The starting design is an antibody Fv, with a heavy chain (HC) and a light chain (LC), set against an AlpA family phage regulatory protein from Nitrobacteraceae.

Target: MSVANPEFLLPTEVEKITRLRDPTRQRMEKRGLFPRRIRISPHRFGWRCTEINAWVADPEGWAKRPGGR

Starting design: VH: QVQLVESGGVVVQPGGSLRLSCAASGFDFLYYFMHWVRQAPGKGLEWVSLIDMFSDIIHYSDSVKGRFTISRDNSKNSLYLQMNSLRTEDTALYYCAKLNLGLGGRQYFGAWGQGTLVTVSS VL: QSVLTQPPSASGTPGQRVTISCSGSSAIGGGSSINWYQHLPGTAPKLLIYSNDKRASGVPDRFSGSKSGTSASLAISGLQSEDEADYYCAARDRKGRMVFGGGTKLTVL

Backbone model:
């Protein structure tokens, strides 16, 4: 774990990394094609940094993963 | 194996229209931004347009805005470029390219087609 | 629009090391990674280097890339006649559009 890899990424950080806008990410999440957002506080959603990095490195392999083991 | 095959390039007159196609195979088309890149005779590579997986994000180079329309059909694994109001400077070999992501949001073209030649002349 | 500047030509003799530069303060200095493509006449462009310094599959180890500050370089050691080609650097702009350098024509003497 490094200072450059926080545990969670916010929507704006995910958009910067993936260049995907939120409606596109929502459609992909619903189809199991993108890491699912999680609630990180009562009013905020985020994504696990490790999952975003895994998806970026191999988006096709992401869809083949066993359901979140 | 990853393949991209462009088609539709022909000789057309200035002011004319033409639709290019790119057939994709060997990878899951839905996961990737797709791009068009062209090379005019004696010139370098010029990026033309991009489209995301669901056609939500679309961008064009300034040289083609308002004249070209990129689209895709994910059920047919196909990318398209509708070119209208063609000019002689649009004469080029047109490539489709698959954008790959790397760690940290890095991006590169991991695969290219062989290109289809568009000639715009009187 | 190109914000990446390359020399228009370079040359070397077989066995030499040749370096092709790519500069662009806003794109390179903004943390965008640099890719390098080889374009042989009559063929599709081919990815050589991605993420600044990583060789694509099948690319000989005599090709290497680096990035420092506002500049990037492609180095070819042990130059061979088949290395005669056009070479392009590329980066993503802030809108996510790919920008190519103007290209460098490498001649192997």
């Amino acid at each position: 774990m490094s200072v450059a890899n926080p545990e969670f990424l916010l929507p704006t950080e995910v958009e910067k990394i993936t260049r995907l806008r939120d409606p596109t990410r929502q459609r992909m999440e619903k189809r199991g094609l993108f890491p699912r957002r999680i609630r990180i506080s009562p009013h905020r959603f985020g994504w696990r940094c490790t999952e975003i990095n895994a998806w970026v490195a191999d988006p096709e392999g992401w869809a083949k993963r066993p359901g979140g083991r | 194996q990853v393949q991209l095959v462009e088609s539709g390039g022909v000789v057309v007159q200035p002011g004319g229209s033409l639709r290019l196609s790119c057939a994709a195979s060997g990878f899951d088309f839905l996961y990737y931004f797709m791009h068009w890149v062209r090379q005019a005779p004696g010139k370098g590579l010029e990026w033309v347009s991009l489209i995301d997986m669901f056609s939500d994000i679309i961008h064009y180079s300034d040289s083609v805005k308002g004249r070209f329309t990129i689209s895709r059909d994910n059920s047919k694994n196909s990318l398209y470029l509708q070119m209208n109001s063609l000019r002689t400077e649009d004469t080029a070999l047109y490539y489709c390219a698959k954008l790959n992501l790397g760690l940290g949001g890095r991006q590169y073209f991991g695969a290219w087609g062989q290109g289809t030649l568009v000639t715009v002349s009187s | 629009q190109s914000v990446l500047t390359q020399p228009p030509s370079a040359s070397g003799t077989p066995g030499q090391r040749v370096t092709i530069s790519c500069s662009g303060s806003s794109a390179i200095g903004g943390g965008s990674s640099i890719n390098w493509y080889q374009h042989l006449p009559g063929t599709a462009p081919k990815l050589l280097i991605y993420s600044n310094d990583k060789r694509a599959s099948g690319v000989p180890d005599r090709f290497s890339g680096s990035k420092s500050g506002t500049s990037a370089s492609l180095a070819i050691s042990g130059l061979q006649s088949e290395d005669e080609a056009d070479y392009y650097c590329a980066a993503r702009d802030r809108k996510g559009r790919m920008v190519f350098g103007g290209g460098t024509k490498l001649t192997v003497l």

Every structure and binding outcome here comes from computation, not measurement. Numbering runs sequentially along each chain; residues without HC or LC belong to the target.

The heavy chain makes most of the contacts. CDR-H1 lies against Leu33, Pro59, Glu60 and Ala63 and reaches Arg19 and Leu20. CDR-H2 covers Leu20, Arg21 and the helix bearing Thr24, Arg27, Met28 and Arg31. CDR-H3 meets Asn53, Trp55 and Val56, while CDR-L3 touches Arg19. Each round makes one change to the template, the best design so far.

## Round 1

What does LC R92K do to binding?

Prediction: Decline. LC Arg92, in CDR-L3, rests against the like-charged Arg19. Lysine keeps that positive charge, and the variant has no reliable modelled pose to explain the drop. The template stays.

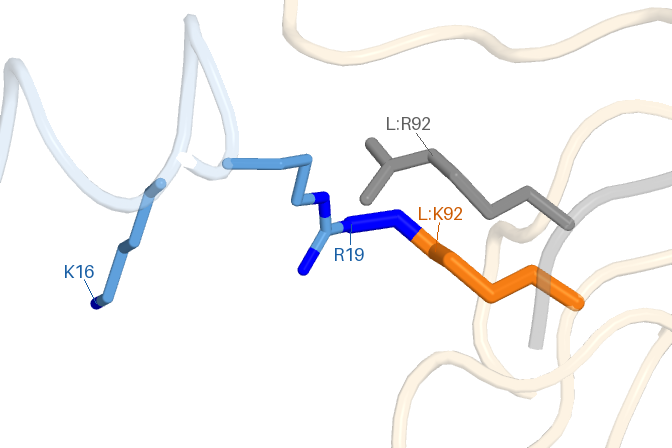
LC R92K near Lys16 and Arg19, with the old side chain gray, the new one orange and target residues blue. Dashes in these pictures mark polar contacts in a single prediction; the discussion ignores those that don't recur across predictions.

## Round 2

Does HC L101I weaken the interaction?

Prediction: Yes, greatly, so leucine stays. HC Leu101, in CDR-H3, nestles against Trp55 and Val56. Isoleucine is equally hydrophobic but branches nearer the backbone, which may spoil the fit; the variant cannot be placed with confidence.

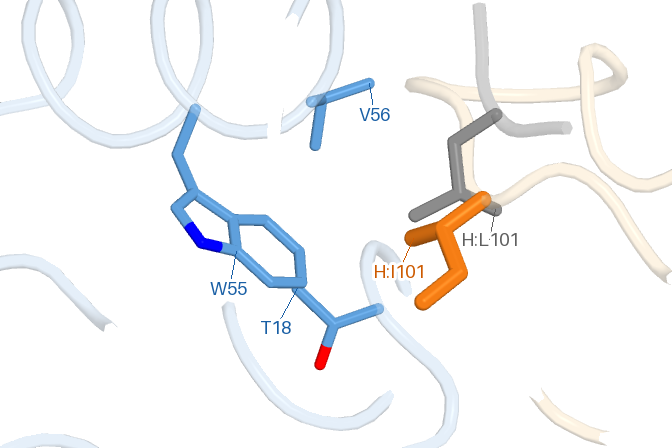
HC L101I with Thr18, Trp55 and Val56.

## Round 3

HC I57N: keep or toss?

Prediction: Either; binding is about the same, and the template stands. In CDR-H2, HC Ile57 leans on Leu20 and Arg21. Asparagine instead hydrogen-bonds to the Arg19 backbone, and HC Asp56 gains a backbone hydrogen bond with Arg21. Polar contacts seem to offset the lost packing.

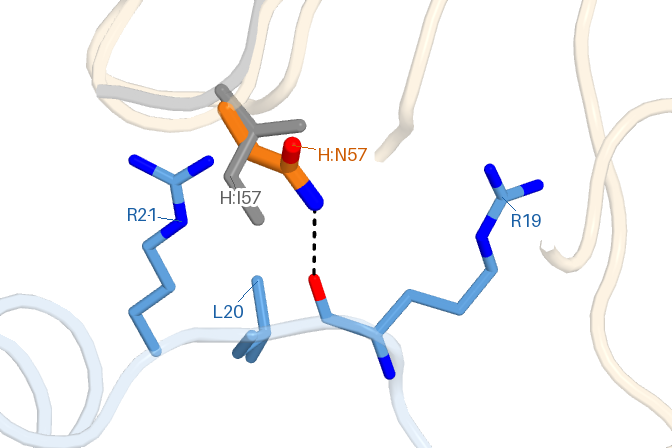
HC I57N with Arg19, Leu20 and Arg21.

## Round 4

How would you sum up the effect of HC Y31R on binding?

Prediction: Steep decline, so tyrosine stays. HC Tyr31, in CDR-H1, spreads across Leu33, Pro59, Glu60 and Ala63. A flexible, charged arginine may be a poor substitute for a ring on this largely nonpolar patch, though no dependable pose emerges.

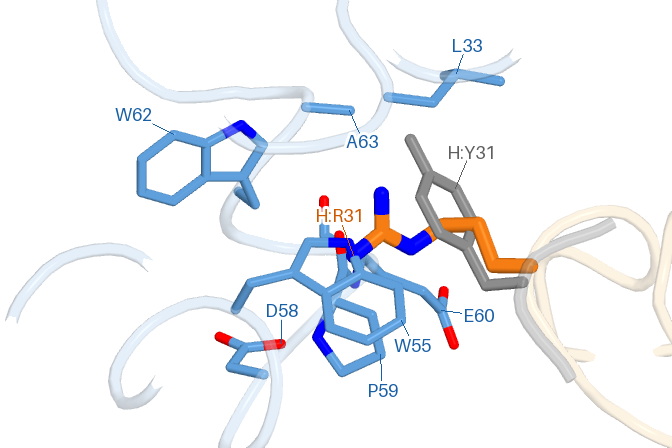
HC Y31R, laid onto the template's pose, near Leu33, Pro59, Glu60 and Ala63.

## Round 5

Does LC R92E loosen the binder's hold?

Prediction: No, the interaction tightens, and this becomes the template. Glutamate replaces the like-charge pairing at Arg19 with a salt bridge, and HC Gly105 gains a backbone hydrogen bond to that arginine. Relieving the repulsion plausibly helps, even as HC Phe54 loses its packing with Arg31 and HC Ile57 with Leu20.

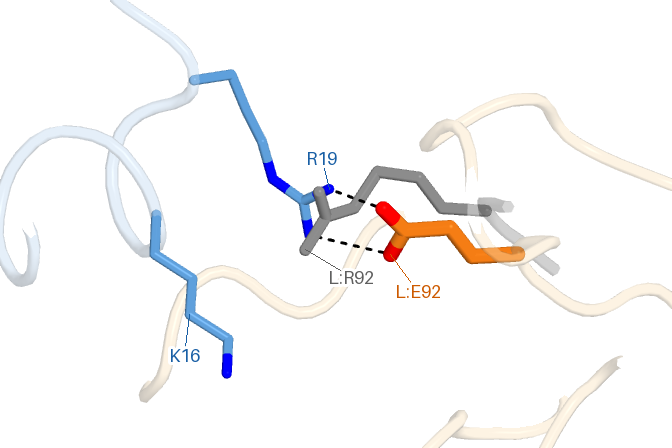
LC R92E with Lys16 and Arg19.

## Round 6

HC G102Q: keep or toss?

Prediction: Toss; binding worsens. HC Gly102 only grazes Val56, and glutamine does no more. The contacts offer no explanation, though CDR-H3 may need glycine's flexibility here.

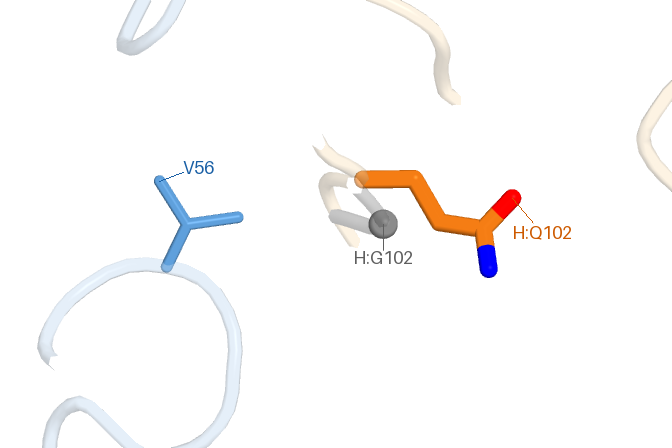
HC G102Q beside Val56.

## Round 7

Describe the binding consequence of LC E92T.

Prediction: Decline. Short, neutral threonine only brushes Arg19, so both the salt bridge and the HC Gly105 hydrogen bond disappear, apparently with nothing to compensate. Glutamate stays.

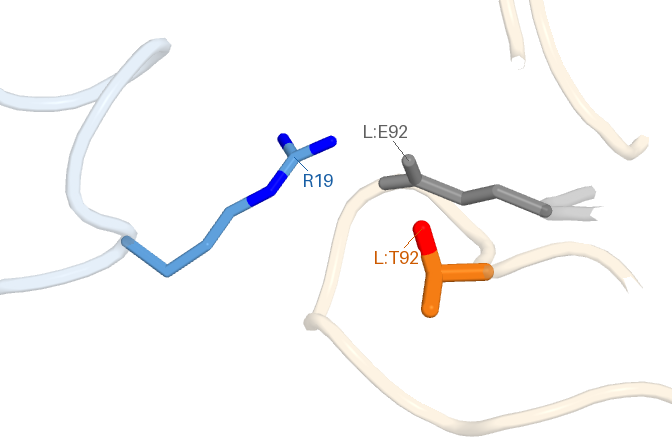
LC E92T beside Arg19.

## Round 8

Does HC Y32H weaken the interaction?

Prediction: Yes, sharply, and the change is dropped. HC Tyr32, in CDR-H1, presses against Pro59 and Glu60 and hydrogen-bonds to the latter. The smaller histidine keeps a hydrogen bond but loses the packing, suggesting that the bond alone is insufficient.

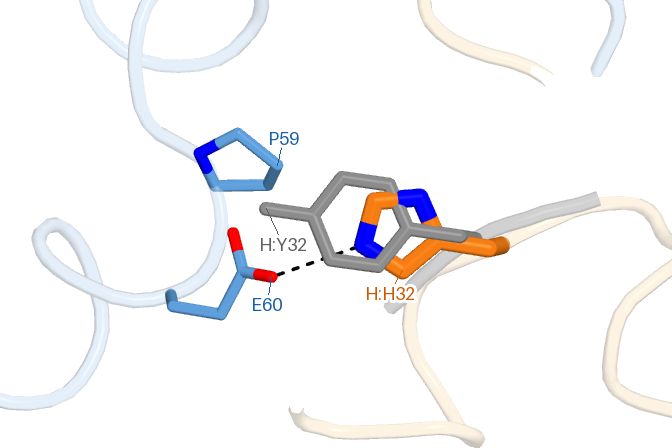
HC Y32H with Pro59 and Glu60.

## Round 9

HC D28Y: keep or toss?

Prediction: Toss; binding weakens. HC Asp28, in CDR-H1, contacts Glu60 and shares a backbone hydrogen bond with it, despite their like charges. Tyrosine preserves both interactions and removes the repulsion, so the contacts leave this result unexplained.

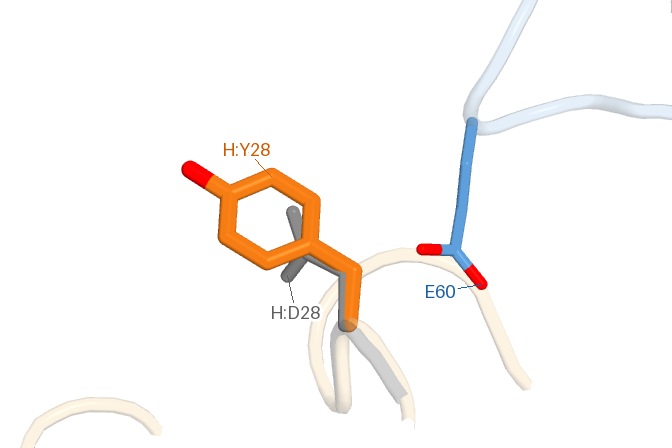
HC D28Y beside Glu60.

## Round 10

What does HC L30I do to binding?

Prediction: Improvement. HC Leu30, in CDR-H1, only skims Arg31 and Leu33, whereas isoleucine settles against Leu33. Its different branching probably makes a closer hydrophobic fit. The change joins the template.

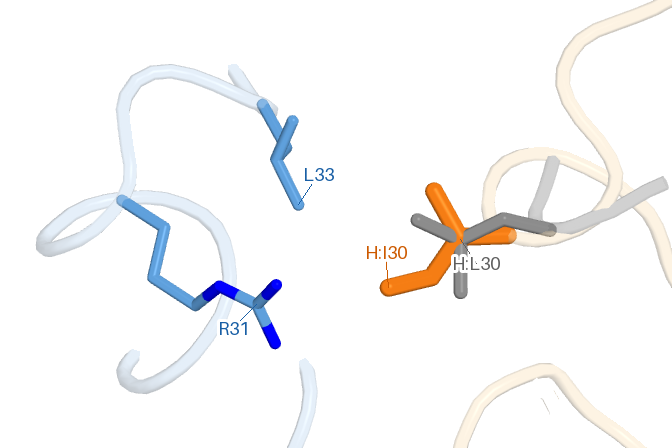
HC L30I with Arg31 and Leu33.

## Round 11

Does HC G104R loosen the binder's hold?

Prediction: No, the interaction is essentially unaffected, and glycine stays. HC Gly104, in CDR-H3, lies at the fringe of Ile17. Arginine makes only glancing contact with Ile17 and Ser2, suggesting room for a side chain but little for it to grip.

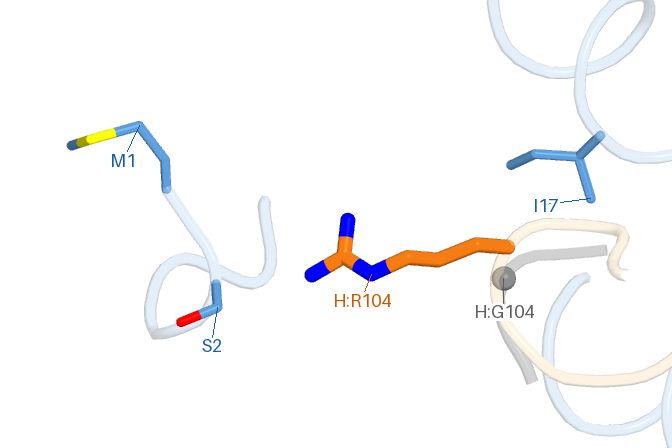
HC G104R with Met1, Ser2 and Ile17.

## Round 12

HC Y31H: keep or toss?

Prediction: Either; binding hardly moves, so the template retains tyrosine. Histidine gives up the contact with Leu33 but still lies against Pro59 and Glu60. Set beside the arginine result, this suggests that a flat ring is what counts.

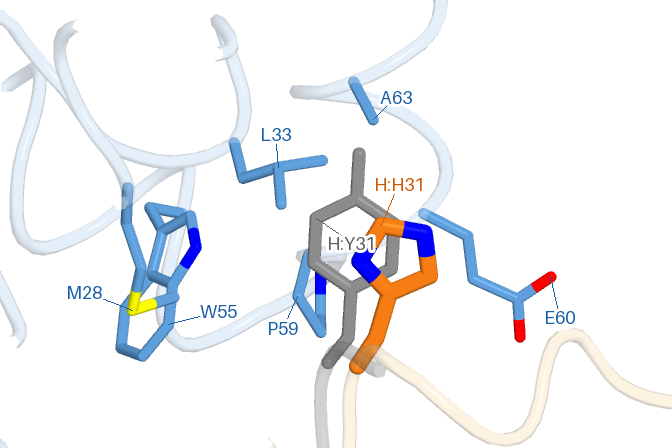
HC Y31H near Leu33, Pro59 and Glu60.

## Round 13

How would you sum up the effect of HC D52N on binding?

Prediction: Large decline, so aspartate stays. HC Asp52 makes only faint contact with Leu20 and Thr24. Asparagine makes no lasting target contact, and neighbouring HC Met53 comes away from Met28. The aspartate may help shape CDR-H2, a job its neutral counterpart could do poorly.

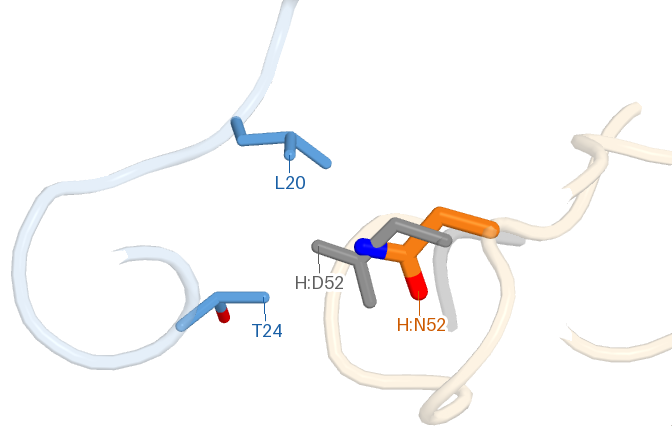
HC D52N with Leu20 and Thr24.

## Round 14

Does HC L101Y weaken the interaction?

Prediction: Yes, severely, and the change is dropped. In this template HC Leu101 rests on Val56. Tyrosine reaches Thr18 and Trp55 as well, and hydrogen-bonds to the Thr18 backbone. However, HC Tyr32 loses Pro59 and HC Met53 loses Met28, so the bulky ring may pry its neighbours away.

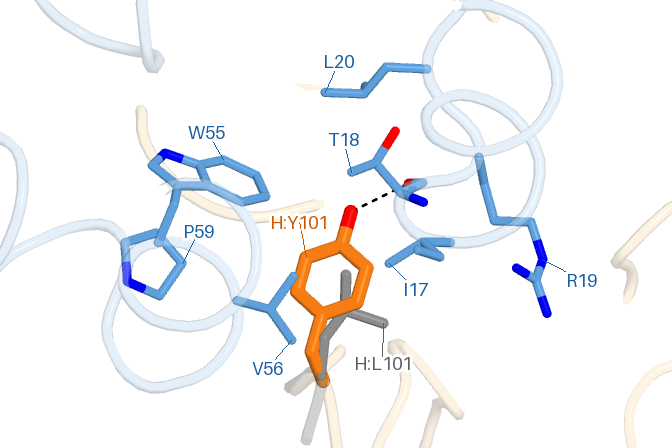
HC L101Y near Thr18, Trp55 and Val56.

## Round 15

HC F54E: keep or toss?

Prediction: Toss; binding worsens. HC Phe54, in CDR-H2, covers Thr24, Arg27 and Met28. Glutamate still touches Thr24 and forms salt bridges with Arg27 and Arg31, but gives up the remaining packing. Water competes for such charges, so they may be worth less than the ring's nonpolar contact.

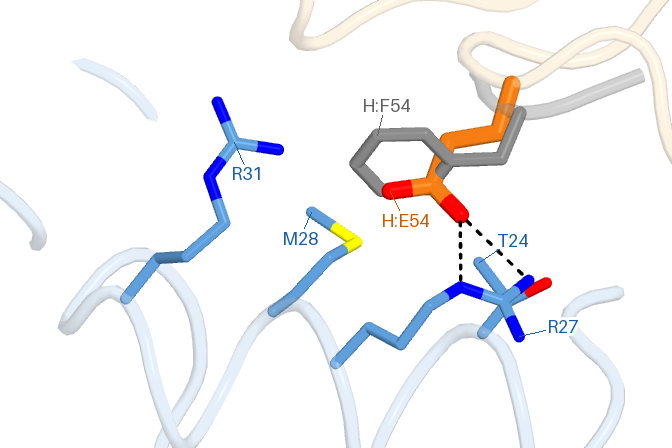
HC F54E with Thr24, Arg27, Met28 and Arg31.

## Round 16

Describe the binding consequence of LC E92W.

Prediction: None, or close to it; glutamate stays. Tryptophan finds no stable target contact, and both the Arg19 salt bridge and the HC Gly105 hydrogen bond vanish. These bonds therefore seem dispensable, and the contacts cannot say why tryptophan holds level where threonine falls behind.

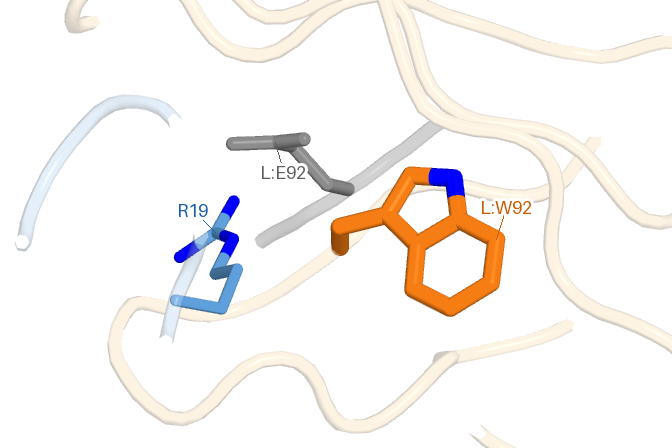
LC E92W beside Arg19.

## Round 17

Does HC Y32W loosen the binder's hold?

Prediction: Yes, by a wide margin, so tyrosine stays. Tryptophan keeps Pro59 but neither packs against nor hydrogen-bonds to Glu60, and HC Leu101 slips off Val56. Together with the histidine result, this suggests that the site needs both tyrosine's size and its hydroxyl.

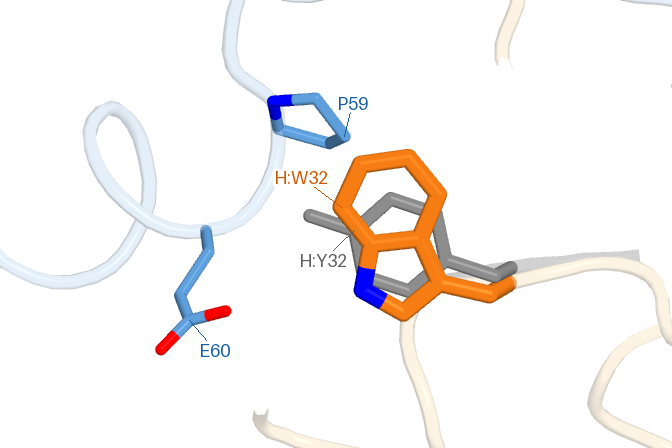
HC Y32W with Pro59 and Glu60.

## Round 18

HC I57T: keep or toss?

Prediction: Keep; binding improves, making this the template. HC Ile57 lies against Arg21, while threonine only lightly touches Arg19 and Arg21. No new contact explains the gain. A small polar residue may suit this charged loop, although asparagine earlier only broke even.

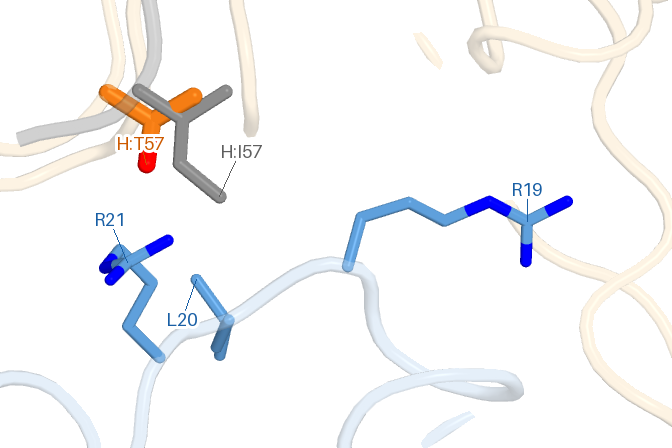
HC I57T with Arg19, Leu20 and Arg21.

## What the target asks of a binder

The best design combines HC L30I/I57T with LC R92E. It has a confidently modelled interface and is predicted to bind far better than the start.

Final design: VH: QVQLVESGGVVVQPGGSLRLSCAASGFDFIYYFMHWVRQAPGKGLEWVSLIDMFSDTIHYSDSVKGRFTISRDNSKNSLYLQMNSLRTEDTALYYCAKLNLGLGGRQYFGAWGQGTLVTVSS VL: QSVLTQPPSASGTPGQRVTISCSGSSAIGGGSSINWYQHLPGTAPKLLIYSNDKRASGVPDRFSGSKSGTSASLAISGLQSEDEADYYCAAEDRKGRMVFGGGTKLTVL

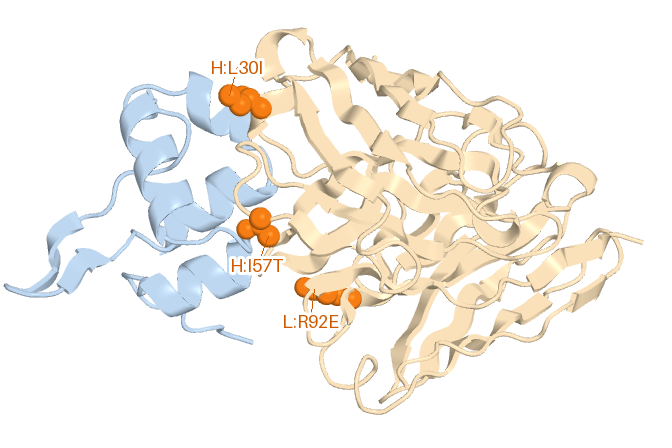
The final complex, with the target pale blue, the binder pale orange and the side chains that differ from the start as orange spheres.

Around Leu33, Pro59 and Glu60, the predictions favor close packing: isoleucine at HC 30, a tyrosine or histidine ring at HC 31, and tyrosine at HC 32. Val56 is best met by leucine at HC 101. On the Thr24 to Arg31 helix, they favor phenylalanine over glutamate at HC 54, alongside HC Met53 against Met28 and HC Asp56 paired with Arg27.

Near Arg19, they favor glutamate at LC 92, with tryptophan comparable, and threonine at HC 57. HC Phe33, Gly105 and Gln107 also meet Arg19, and HC Leu103 meets Asn53, but these go untested.

The predictions argue against positive charge at LC 92 or HC 31, reshaping HC Tyr32 or Leu101, and casually replacing HC Asp28, Asp52 or Gly102, whose value their contacts understate. An added hydrogen bond or salt bridge is not expected to help when it costs established packing.